# Worked Problems in Binder Design: Mutations Against Ribosomal Protein uL23

The target is large ribosomal subunit protein uL23 from the Parcubacteria group. Every structure here, and every verdict of stronger or weaker binding, is a computer prediction that no experiment has confirmed.

Target sequence: MAQIAHNIKRSSQMLIKPHITERASILSEKGAYVFVASERATKRDIAHAVKELYNVTPVKVNVISVPSKRRIGRRGIRGVRPGFKKAIIFLKPGEKIDLG

Starting binder, the first baseline: DEDYEDYDDEDIRLLVEILFLLFGIKSEELTERFFRVFRRDPRLYRRFQFMLLAYLDEDDGFFEEYFGGVSREEFFRLFMRFIEQQ

Structure prediction before any mutation:
């Protein structure tokens, strides 16, 4: 009981949310799903989290780092948004993730 | 200053596959041509990674920050011209 809740919490920290836009939907129709992931997440962390949260195992994972967004004021250290990752996961033909 | 070369051929091929899925391109010849260009030119590869991020986010502000006001439609046209020139 507690271990399952802990594993889900850790997976939610690595795989933050699905990325749902019209353009991301084009990919999902082709078996590729876009997620926002933690900057610290590895390909393995992401694959594990998808299995834990959505009960499917990705066949491929592509990760693109989203750079931190600098807000350069007069001091140059203000308003830094931390970076994160976009993950694009590929499923086997016929498998899908129900995002709602 | 220095590049982040922590990617391999599979990462480059997946970027090309994703771009081609998004724009409906089905050409093994173009796929291989794109792969060779990105493999040879890491700065171009990273530029297309950022373009893909901006495209998926549908955030015109992000496009403006990185590309000086290039619209999503202009990005698509530049992408297609780049492919045709390879």
């Amino acid at each position: 009981m507690a271990q399952i809740a802990h594993n889900i919490k850790r997976s939610s920290q690595m795989l933050i949310k699905p990325h749902i836009t019209e353009r991301a939907s084009i990919l999902s129709e082709k078996g590729a799903y876009v997620f926002v992931a933690s900057e610290r997440a590895t390909k393995r962390d992401i694959a594990h989290a998808v299995k834990e949260l959505y009960n499917v195992t990705p066949v491929k994972v592509n990760v693109i780092s989203v750079p931190s967004k600098r807000r350069i004021g007069r001091r140059g250290i203000r308003g830094v948004r931390p970076g994160f990752k976009k993950a694009i996961i590929f499923l086997k033909p016929g498998e899908k993730i129900d995002l709602g | 200053d220095e590049d982040y070369e922590d990617y391999d051929d599979e990462d480059i091929r997946l970027l090309v596959e994703i771009l081609f899925l998004l724009f409906g391109i089905k050409s093994e010849e173009l796929t291989e041509r794109f792969f060779r260009v990105f493999r040879r030119d890491p700065r171009l590869y990273r530029r297309f990674q950022f373009m893909l991020l901006a495209y998926l986010d549908e955030d015109d502000g992000f496009f403006e920050e990185y590309f000086g006001g290039v619209s999503r439609e202009e990005f698509f046209r530049l992408f297609m011209r780049f492919i045709e020139q390879q």

## Candidate 1: L22->P + F50->L + E58->Y + R72->K

Q: In the baseline, helix 1's L22 packs against target I26 and L27, and helix 3's F50 against P67. In the loop after helix 3, E58 touches T21 and R23 and hydrogen-bonds to the backbone of E22 and R23. R72, on helix 5, lies against R23 despite their like charges. Does the L22->P + F50->L + E58->Y + R72->K variant bind the target less well than the baseline?

A: Yes, far less well, by prediction. The model finds no reliable pose, so no new contacts can be read. Proline tends to disrupt a helix, so L22->P is a plausible culprit, though the four mutations are not separated.

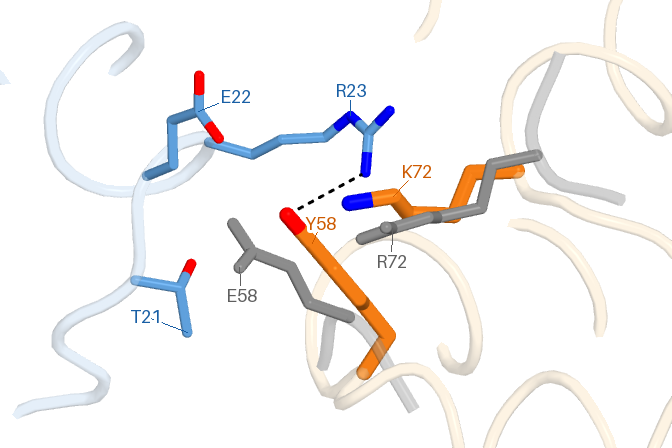
E58->Y and R72->K near target T21, E22 and R23, with the old side chains gray, the new ones orange and the target's residues blue. Throughout, dashed lines are the polar contacts of just the one model drawn; a bond that most other predictions lack is treated as absent in the text.

## Candidate 2: I18->W + R72->Q

Q: I18, on helix 1, packs against target L27, N62, I88 and F90; R72 sits beside R23. Indicate whether I18->W + R72->Q raises, lowers or preserves binding to the target.

A: Lowers it, the model predicts. W18 keeps L27, I88 and F90 but loses N62, while Q72 gains a hydrogen bond to R23. Nearby, the binder's L14, E17 and L21 each lose a contact. Tryptophan's bulk may be crowding these neighbors. The baseline stays.

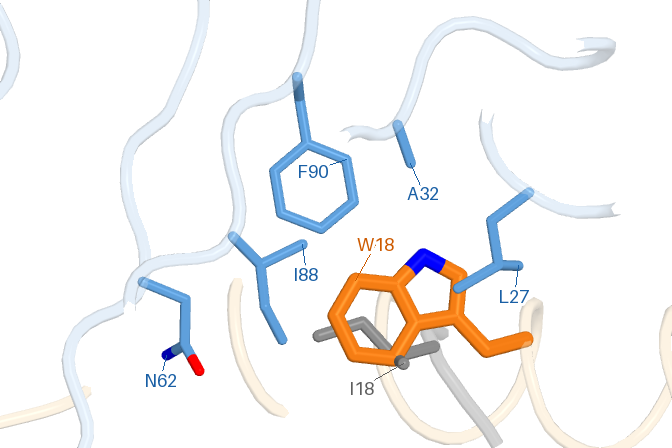
I18->W near target L27, A32, N62, I88 and F90.

## Candidate 3: L14->D + L56->S

Q: L14, on helix 1, packs against target K60, N62 and F90. L56, near the end of helix 3, packs on R23, and its backbone hydrogen-bonds to H19 and T21. Should I expect L14->D + L56->S to boost binding?

A: No, expect a steep predicted decline. The binder no longer settles into a trustworthy pose. Both mutations give up greasy bulk, and L14->D probably sets a charge against the aromatic F90; which one matters more is unknown.

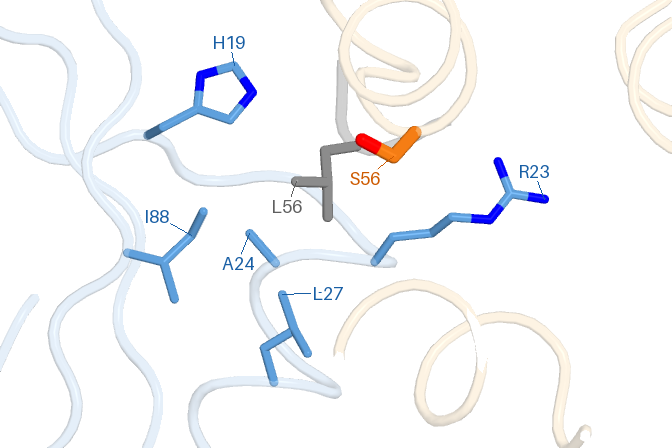
L56->S near target H19, R23, A24, L27 and I88.

## Candidate 4: L21->E + L52->W + L53->W + Y55->T

Q: L21, on helix 1, packs against target L27 and K30. On helix 3, L52 touches I64, L53 touches I64, V66 and K86, and Y55 packs on R23 while its backbone hydrogen-bonds to the same residue. I'd welcome your opinion on whether L21->E + L52->W + L53->W + Y55->T pushes the affinity of the binder up or down.

A: Down, and a long way, in the model's estimate. No dependable pose emerges. Two neighboring tryptophans probably need more room than the leucines they replace, but the other two mutations could share the blame.

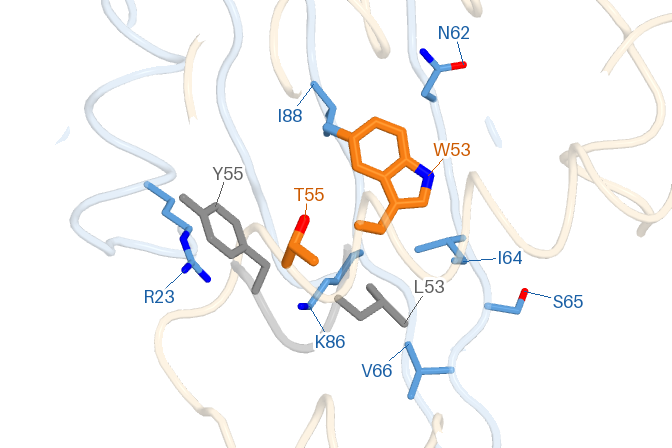
L53->W and Y55->T near target R23, N62, I64, S65, V66, K86 and I88.

## Candidate 5: L53->S + E58->D

Q: L53, on helix 3, packs against target I64, V66 and K86. E58, in the following loop, touches T21 and R23 and hydrogen-bonds to the backbone of E22 and R23. Does the L53->S + E58->D variant bind the target less well than the baseline?

A: No, it is predicted to bind better. S53 still touches I64 and now hydrogen-bonds to K86 through both side chain and backbone. D58 keeps its bonds to the target backbone and adds a salt bridge with R23. The new polar and charged pairings are a likely reason, though the two mutations are not separated. Both carry forward into the new baseline.

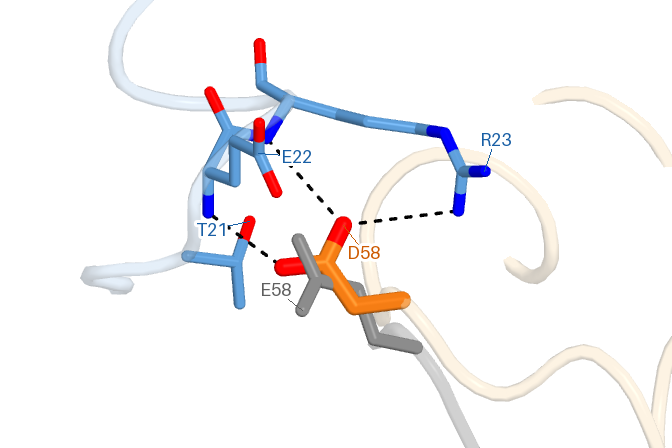
E58->D near target T21, E22 and R23.

## Candidate 6: L21->A + L22->N

Q: These neighbors on helix 1 both pack on target L27; L21 also touches K30 and hydrogen-bonds to it through its backbone. Indicate whether L21->A + L22->N raises, lowers or preserves binding to the target.

A: Lowers it sharply, by prediction, with no pose to rely on. Alanine is smaller than leucine and asparagine is polar, so the pair probably strips away greasy surface facing L27.

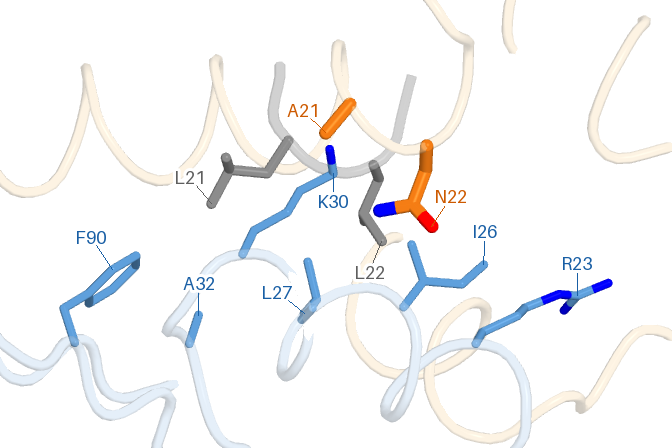
L21->A and L22->N near target R23, I26, L27, K30, A32 and F90.

## Candidate 7: E10->R + Q49->R

Q: E10, on helix 1, packs on target K60 and forms a salt bridge with it. Q49, on helix 3, lightly brushes V63 and I64. Should I expect E10->R + Q49->R to boost binding?

A: No, expect no real change, according to the model. R10 holds no lasting contact with the target, while R49 hydrogen-bonds to the backbone of V63. That new bond may offset the lost charge pair. The baseline is kept.

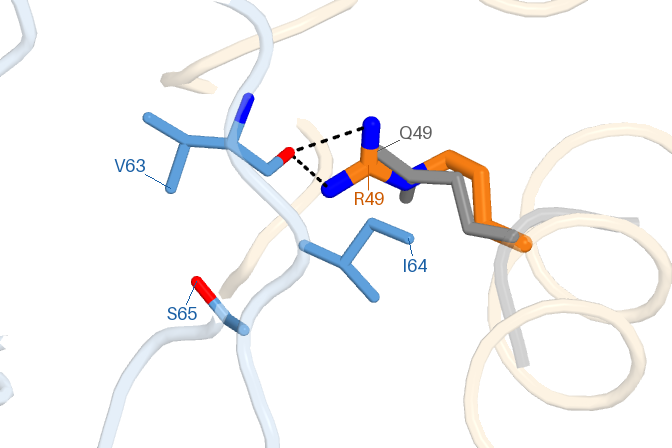
Q49->R near target V63, I64 and S65.

## Candidate 8: L15->N + I18->V + L21->Y + S53->V

Q: On helix 1, L15 grazes target N62 and I64, I18 packs on L27, N62, I88 and F90, and L21 packs on L27 and K30. On helix 3, S53 touches I64 and hydrogen-bonds to K86. I'd welcome your opinion on whether L15->N + I18->V + L21->Y + S53->V pushes the affinity of the binder up or down.

A: Down, the prediction says. The pose shifts. N15 gains a hydrogen bond to N62 and Y21 adds I26, but V18 loses N62 and D58 loses several loop contacts. V53 packs on I64, V66 and K86, yet valine's side chain cannot hydrogen-bond to K86, which may contribute.

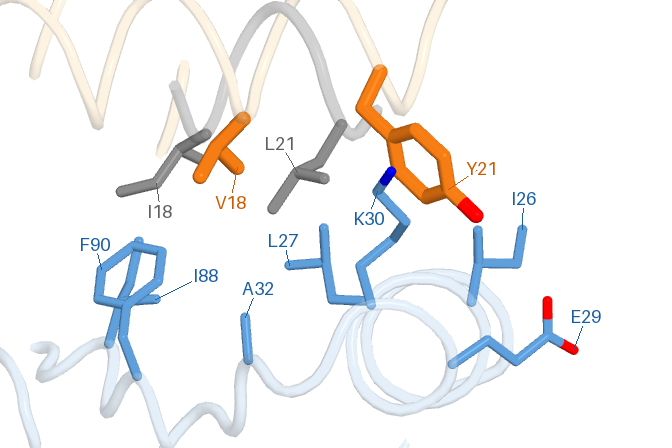
L21->Y and I18->V near target I26, L27, E29, K30, A32, I88 and F90.

## Candidate 9: L14->G + E17->Q + L22->E + D58->K

Q: On helix 1, L14 packs on target K60, N62 and F90, E17 on F90, and L22 on L27. D58, in the loop, pairs with R23 and hydrogen-bonds to the backbone of E22 and R23. Does the L14->G + E17->Q + L22->E + D58->K variant bind the target less well than the baseline?

A: Yes, far less well, in the modelled ranking, and the pose is too uncertain to read. D58->K probably turns an attraction to R23 into a repulsion, though any of the four could contribute.

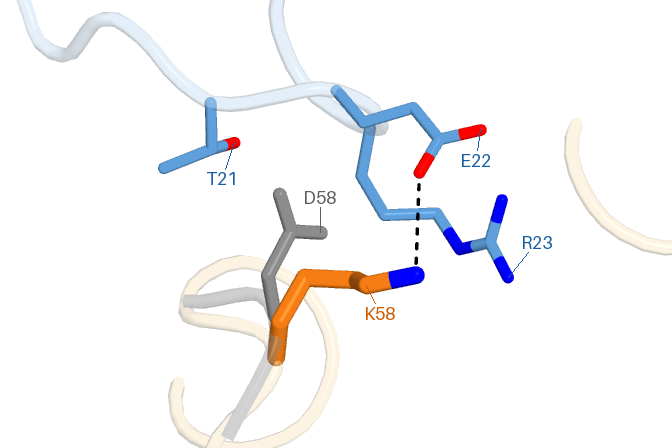
D58->K near target T21, E22 and R23.

## Candidate 10: D11->T + F50->W

Q: D11, on helix 1, forms a salt bridge with target K43; F50, on helix 3, packs on P67. Indicate whether D11->T + F50->W raises, lowers or preserves binding to the target.

A: Preserves it, roughly, by prediction. The pose shifts: T11 hydrogen-bonds to K60 and packs on N62, while W50 only skims I64 and S65. The binder's D6 now pairs with K43 and D8 with K60, so nearby acids may cover for the lost charge. Neither mutation is adopted.

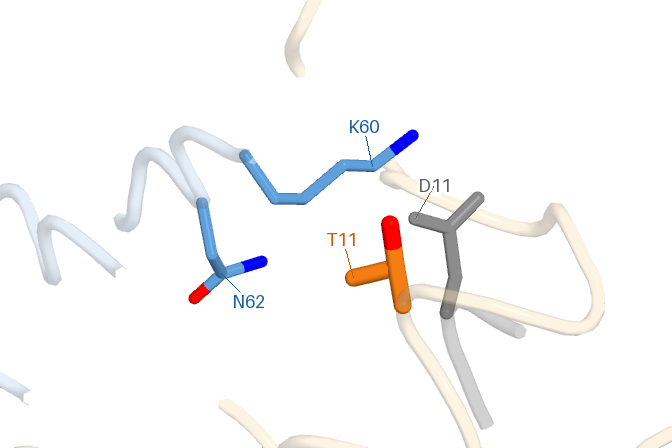
D11->T near target K60 and N62, with the old binder laid onto the new pose.

## Candidate 11: E10->F + E17->D + I18->L + D60->T

Q: On helix 1, E10 pairs with target K60, E17 packs on F90, and I18 packs on L27, N62, I88 and F90. D60, in the loop, forms a salt bridge with R23. Should I expect E10->F + E17->D + I18->L + D60->T to boost binding?

A: No, expect a large predicted decline. No convincing pose is found. Two of the swaps, E17->D and I18->L, are chemically mild, and the contacts do not show which mutation does the damage.

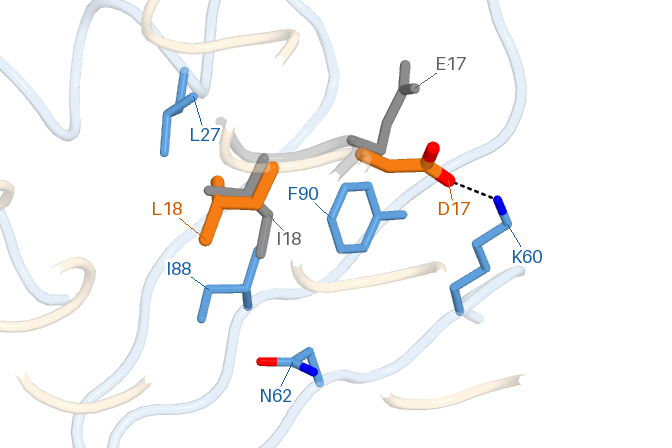
I18->L and E17->D near target L27, K60, N62, I88 and F90.

## Candidate 12: E10->D + L14->T + L21->Y + F62->L

Q: On helix 1, E10 pairs with target K60, L14 packs on K60, N62 and F90, and L21 packs on L27 and K30. F62, on helix 4, grazes K69. I'd welcome your opinion on whether E10->D + L14->T + L21->Y + F62->L pushes the affinity of the binder up or down.

A: Neither direction, it seems, from the prediction. D10 keeps its salt bridge, T14 keeps K60 and F90, and Y21 adds I26; L62 merely grazes R81. D11 gains K60, while I18 loses N62 and I88. Gains and losses appear to balance, and the baseline remains.

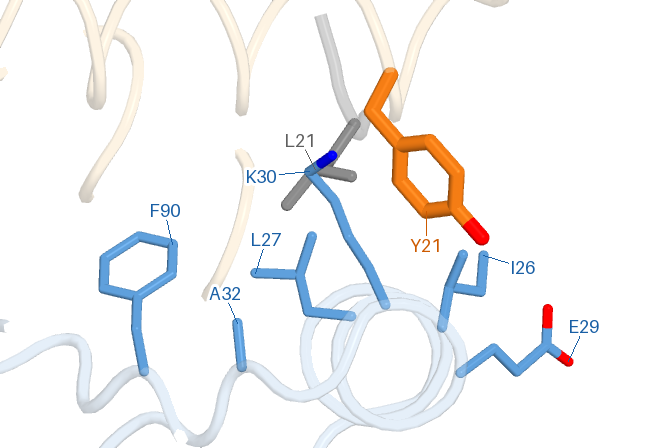
L21->Y near target I26, L27, E29, K30, A32 and F90.

## Candidate 13: E10->V + F50->I + S53->L + D59->E

Q: E10 pairs with target K60, F50 packs on P67, and S53 touches I64 and hydrogen-bonds to K86. D59, in the loop, comes only lightly near R23. Does the E10->V + F50->I + S53->L + D59->E variant bind the target less well than the baseline?

A: Yes, much less well, the model predicts, and it offers no solid pose. S53->L gives up a hydroxyl that bonds to K86, but leucine also served the starting design, so that alone does not explain so large a drop.

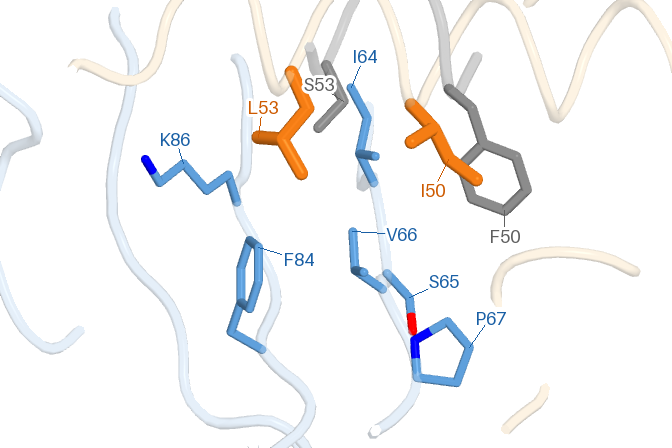
S53->L and F50->I near target I64, S65, V66, P67, F84 and K86.

## Candidate 14: E10->Q + L14->I + F50->L + D57->P

Q: E10 pairs with target K60, L14 packs on K60, N62 and F90, and F50 packs on P67. D57, at the end of helix 3, hydrogen-bonds to H19 and forms a salt bridge with K86. Indicate whether E10->Q + L14->I + F50->L + D57->P raises, lowers or preserves binding to the target.

A: Lowers it greatly, by prediction, leaving no pose worth interpreting. D57->P removes the negative charge that pairs with K86, a likely but unisolated cause.

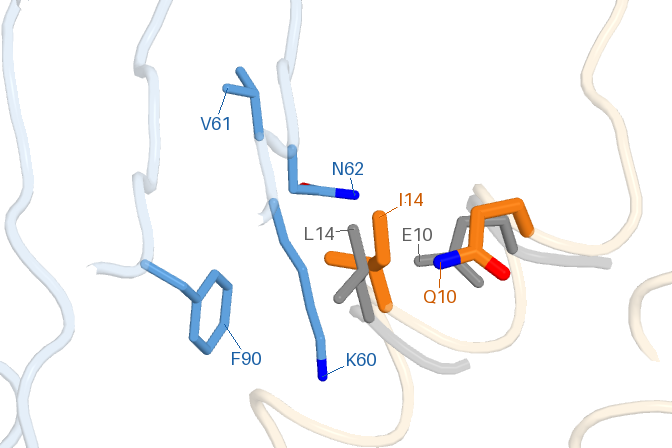
L14->I and E10->Q near target K60, V61, N62 and F90.

## Candidate 15: L22->K + Y55->F

Q: L22, on helix 1, packs on target L27. Y55, on helix 3, packs on R23 and hydrogen-bonds to it through its backbone. Should I expect L22->K + Y55->F to boost binding?

A: No, expect a severe decline, as modelled. The pose cannot be trusted. L22->K probably puts a charge where a greasy side chain met L27; Y55->F is the milder swap, but its share is unknown.

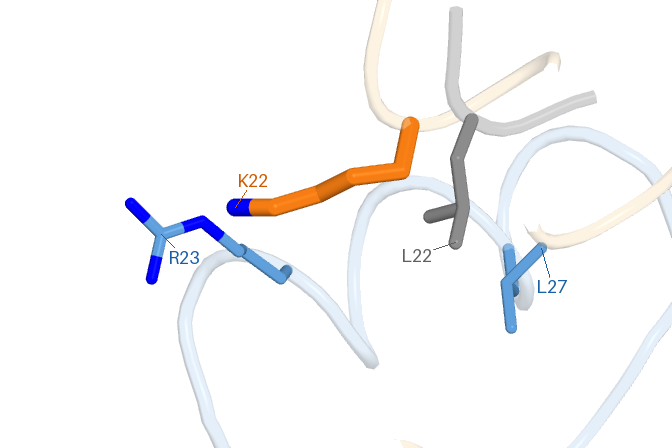
L22->K near target R23 and L27, with the variant laid onto the earlier design's pose.

## Candidate 16: E10->D + L14->Y + F50->L + R72->K

Q: E10 pairs with target K60, L14 packs on K60, N62 and F90, F50 packs on P67, and R72 sits against the like-charged R23. I'd welcome your opinion on whether E10->D + L14->Y + F50->L + R72->K pushes the affinity of the binder up or down.

A: Up, by prediction. Y14 keeps K60 and F90, D10 and L50 make only light contact, and K72 has no steady partner. The binder's D8 and D11 now both pair with K60, and R46 hydrogen-bonds to the backbone of S65. The added charge pairs may explain the gain, which belongs to the group. All four mutations join the baseline.

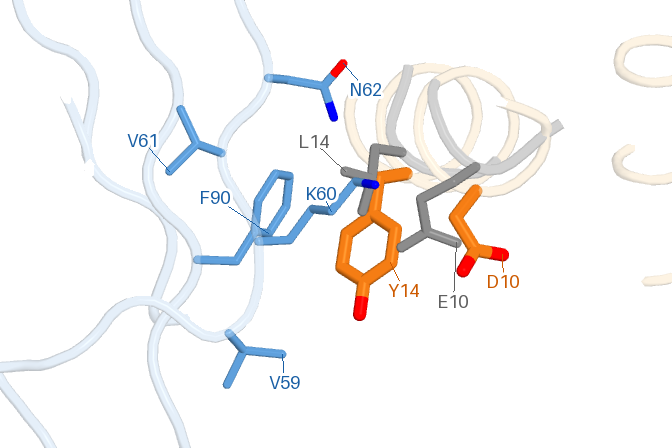
L14->Y and E10->D near target V59, K60, V61, N62 and F90.

## Candidate 17: D10->E + L15->N + L21->Y + S53->T

Q: On helix 1, D10 skims target K60, L15 packs on N62, and L21 packs on K30. S53, on helix 3, touches I64 and hydrogen-bonds to K86. Does the D10->E + L15->N + L21->Y + S53->T variant bind the target less well than the baseline?

A: Yes, less well, the model predicts. N15 hydrogen-bonds to N62, and Y21 packs on I26 and K30 and hydrogen-bonds to E29. T53 still packs on I64 and K86 but loses its hydrogen bonds to K86, a possible reason for the drop.

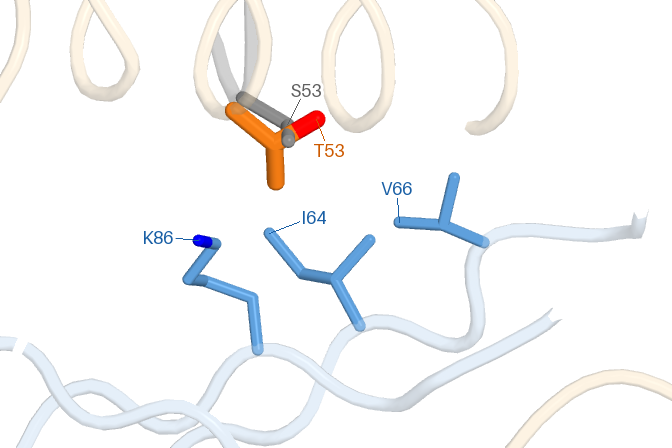
S53->T near target I64, V66 and K86.

## Candidate 18: D11->L + R46->W + S53->N + Y55->H

Q: D11, on helix 1, forms salt bridges with target K43 and K60. On helix 3, R46 hydrogen-bonds to the backbone of S65, S53 to K86, and Y55 packs on R23. Indicate whether D11->L + R46->W + S53->N + Y55->H raises, lowers or preserves binding to the target.

A: Lowers it heavily, in the prediction, and no firm pose survives. D11->L probably leaves a greasy side chain among lysines, but four contacting positions change at once.

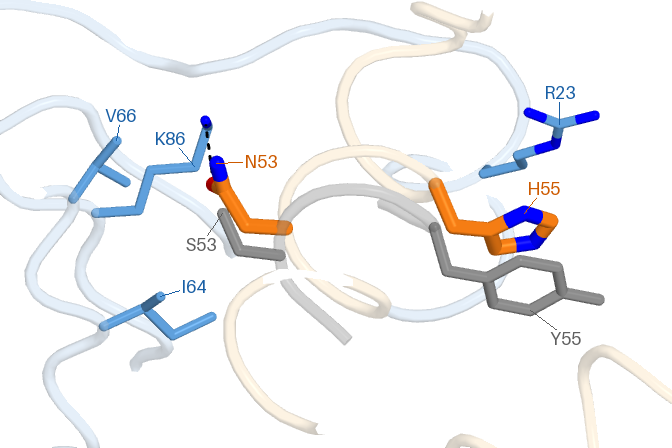
S53->N and Y55->H near target R23, I64, V66 and K86.

## Candidate 19: D1->H + D3->Y + D6->P + D60->L

Q: In the binder's leading loop, D1 brushes target S65, D3 has no steady contact, and D6 comes lightly near K43. D60, in the loop after helix 3, forms a salt bridge with R23. Should I expect D1->H + D3->Y + D6->P + D60->L to boost binding?

A: Yes, a boost is predicted. P6 forms a backbone hydrogen bond to K43 and Y3 grazes S65, while H1 and L60 hold no steady contact. The binder's E64 now pairs with R23, which probably makes up for losing D60's charge. All four mutations are carried forward.

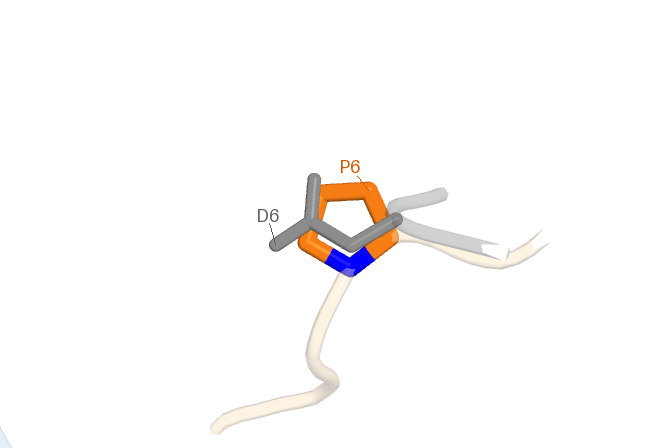
D6->P, with no target residue close enough to be drawn.

## The Best Design

The last baseline is the overall best, and it is predicted to bind far better than the starting design: HEYYEPYDDDDIRYLVEILFLLFGIKSEELTERFFRVFRRDPRLYRRFQLMLSAYLDDDLGFFEEYFGGVSKEEFFRLFMRFIEQQ

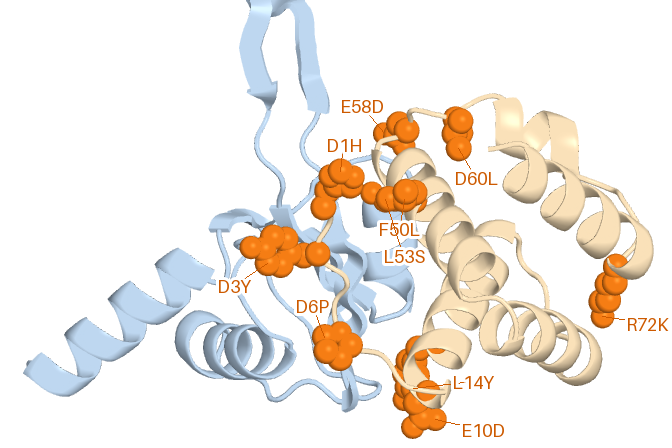
The whole final complex, target pale blue and binder pale orange, with the side chains that differ from the start as orange spheres.

## What This Target Wants from a Binder

The predictions favor a greasy helix 1 flanked by acids. I18, L21 and L22 cover target L27, with I88 and F90 close by. Every polar, charged or proline replacement tried at L22 falls in a badly failing group, and no replacement at I18 does better than the isoleucine. L21 tolerates tyrosine in one group, but not clearly in others. Position 14 accepts tyrosine, which keeps F90 and K60 in reach.

Around that core, the target's lysines and R23 call for negative charge. D8 and D11 serve K60, D57 serves K86, and D58 and E64 serve R23. Some of these acids can stand in for one another: changes at positions 10, 11 and 60 are each tolerated in at least one group. Lysine or tyrosine at 58 appears only in failing groups.

On helix 3, a small serine at 53 suits K86 and I64; valine and threonine appear in weaker groups. Y55 and L56 are best left alone, since every change there accompanies a collapse. Position 50 is more forgiving, accepting leucine.

The predictions advise against proline within the helices, bulky tryptophans in tight spots, and positive charge facing R23 at position 58. Because most mutations were tried together, these remain leanings rather than rules.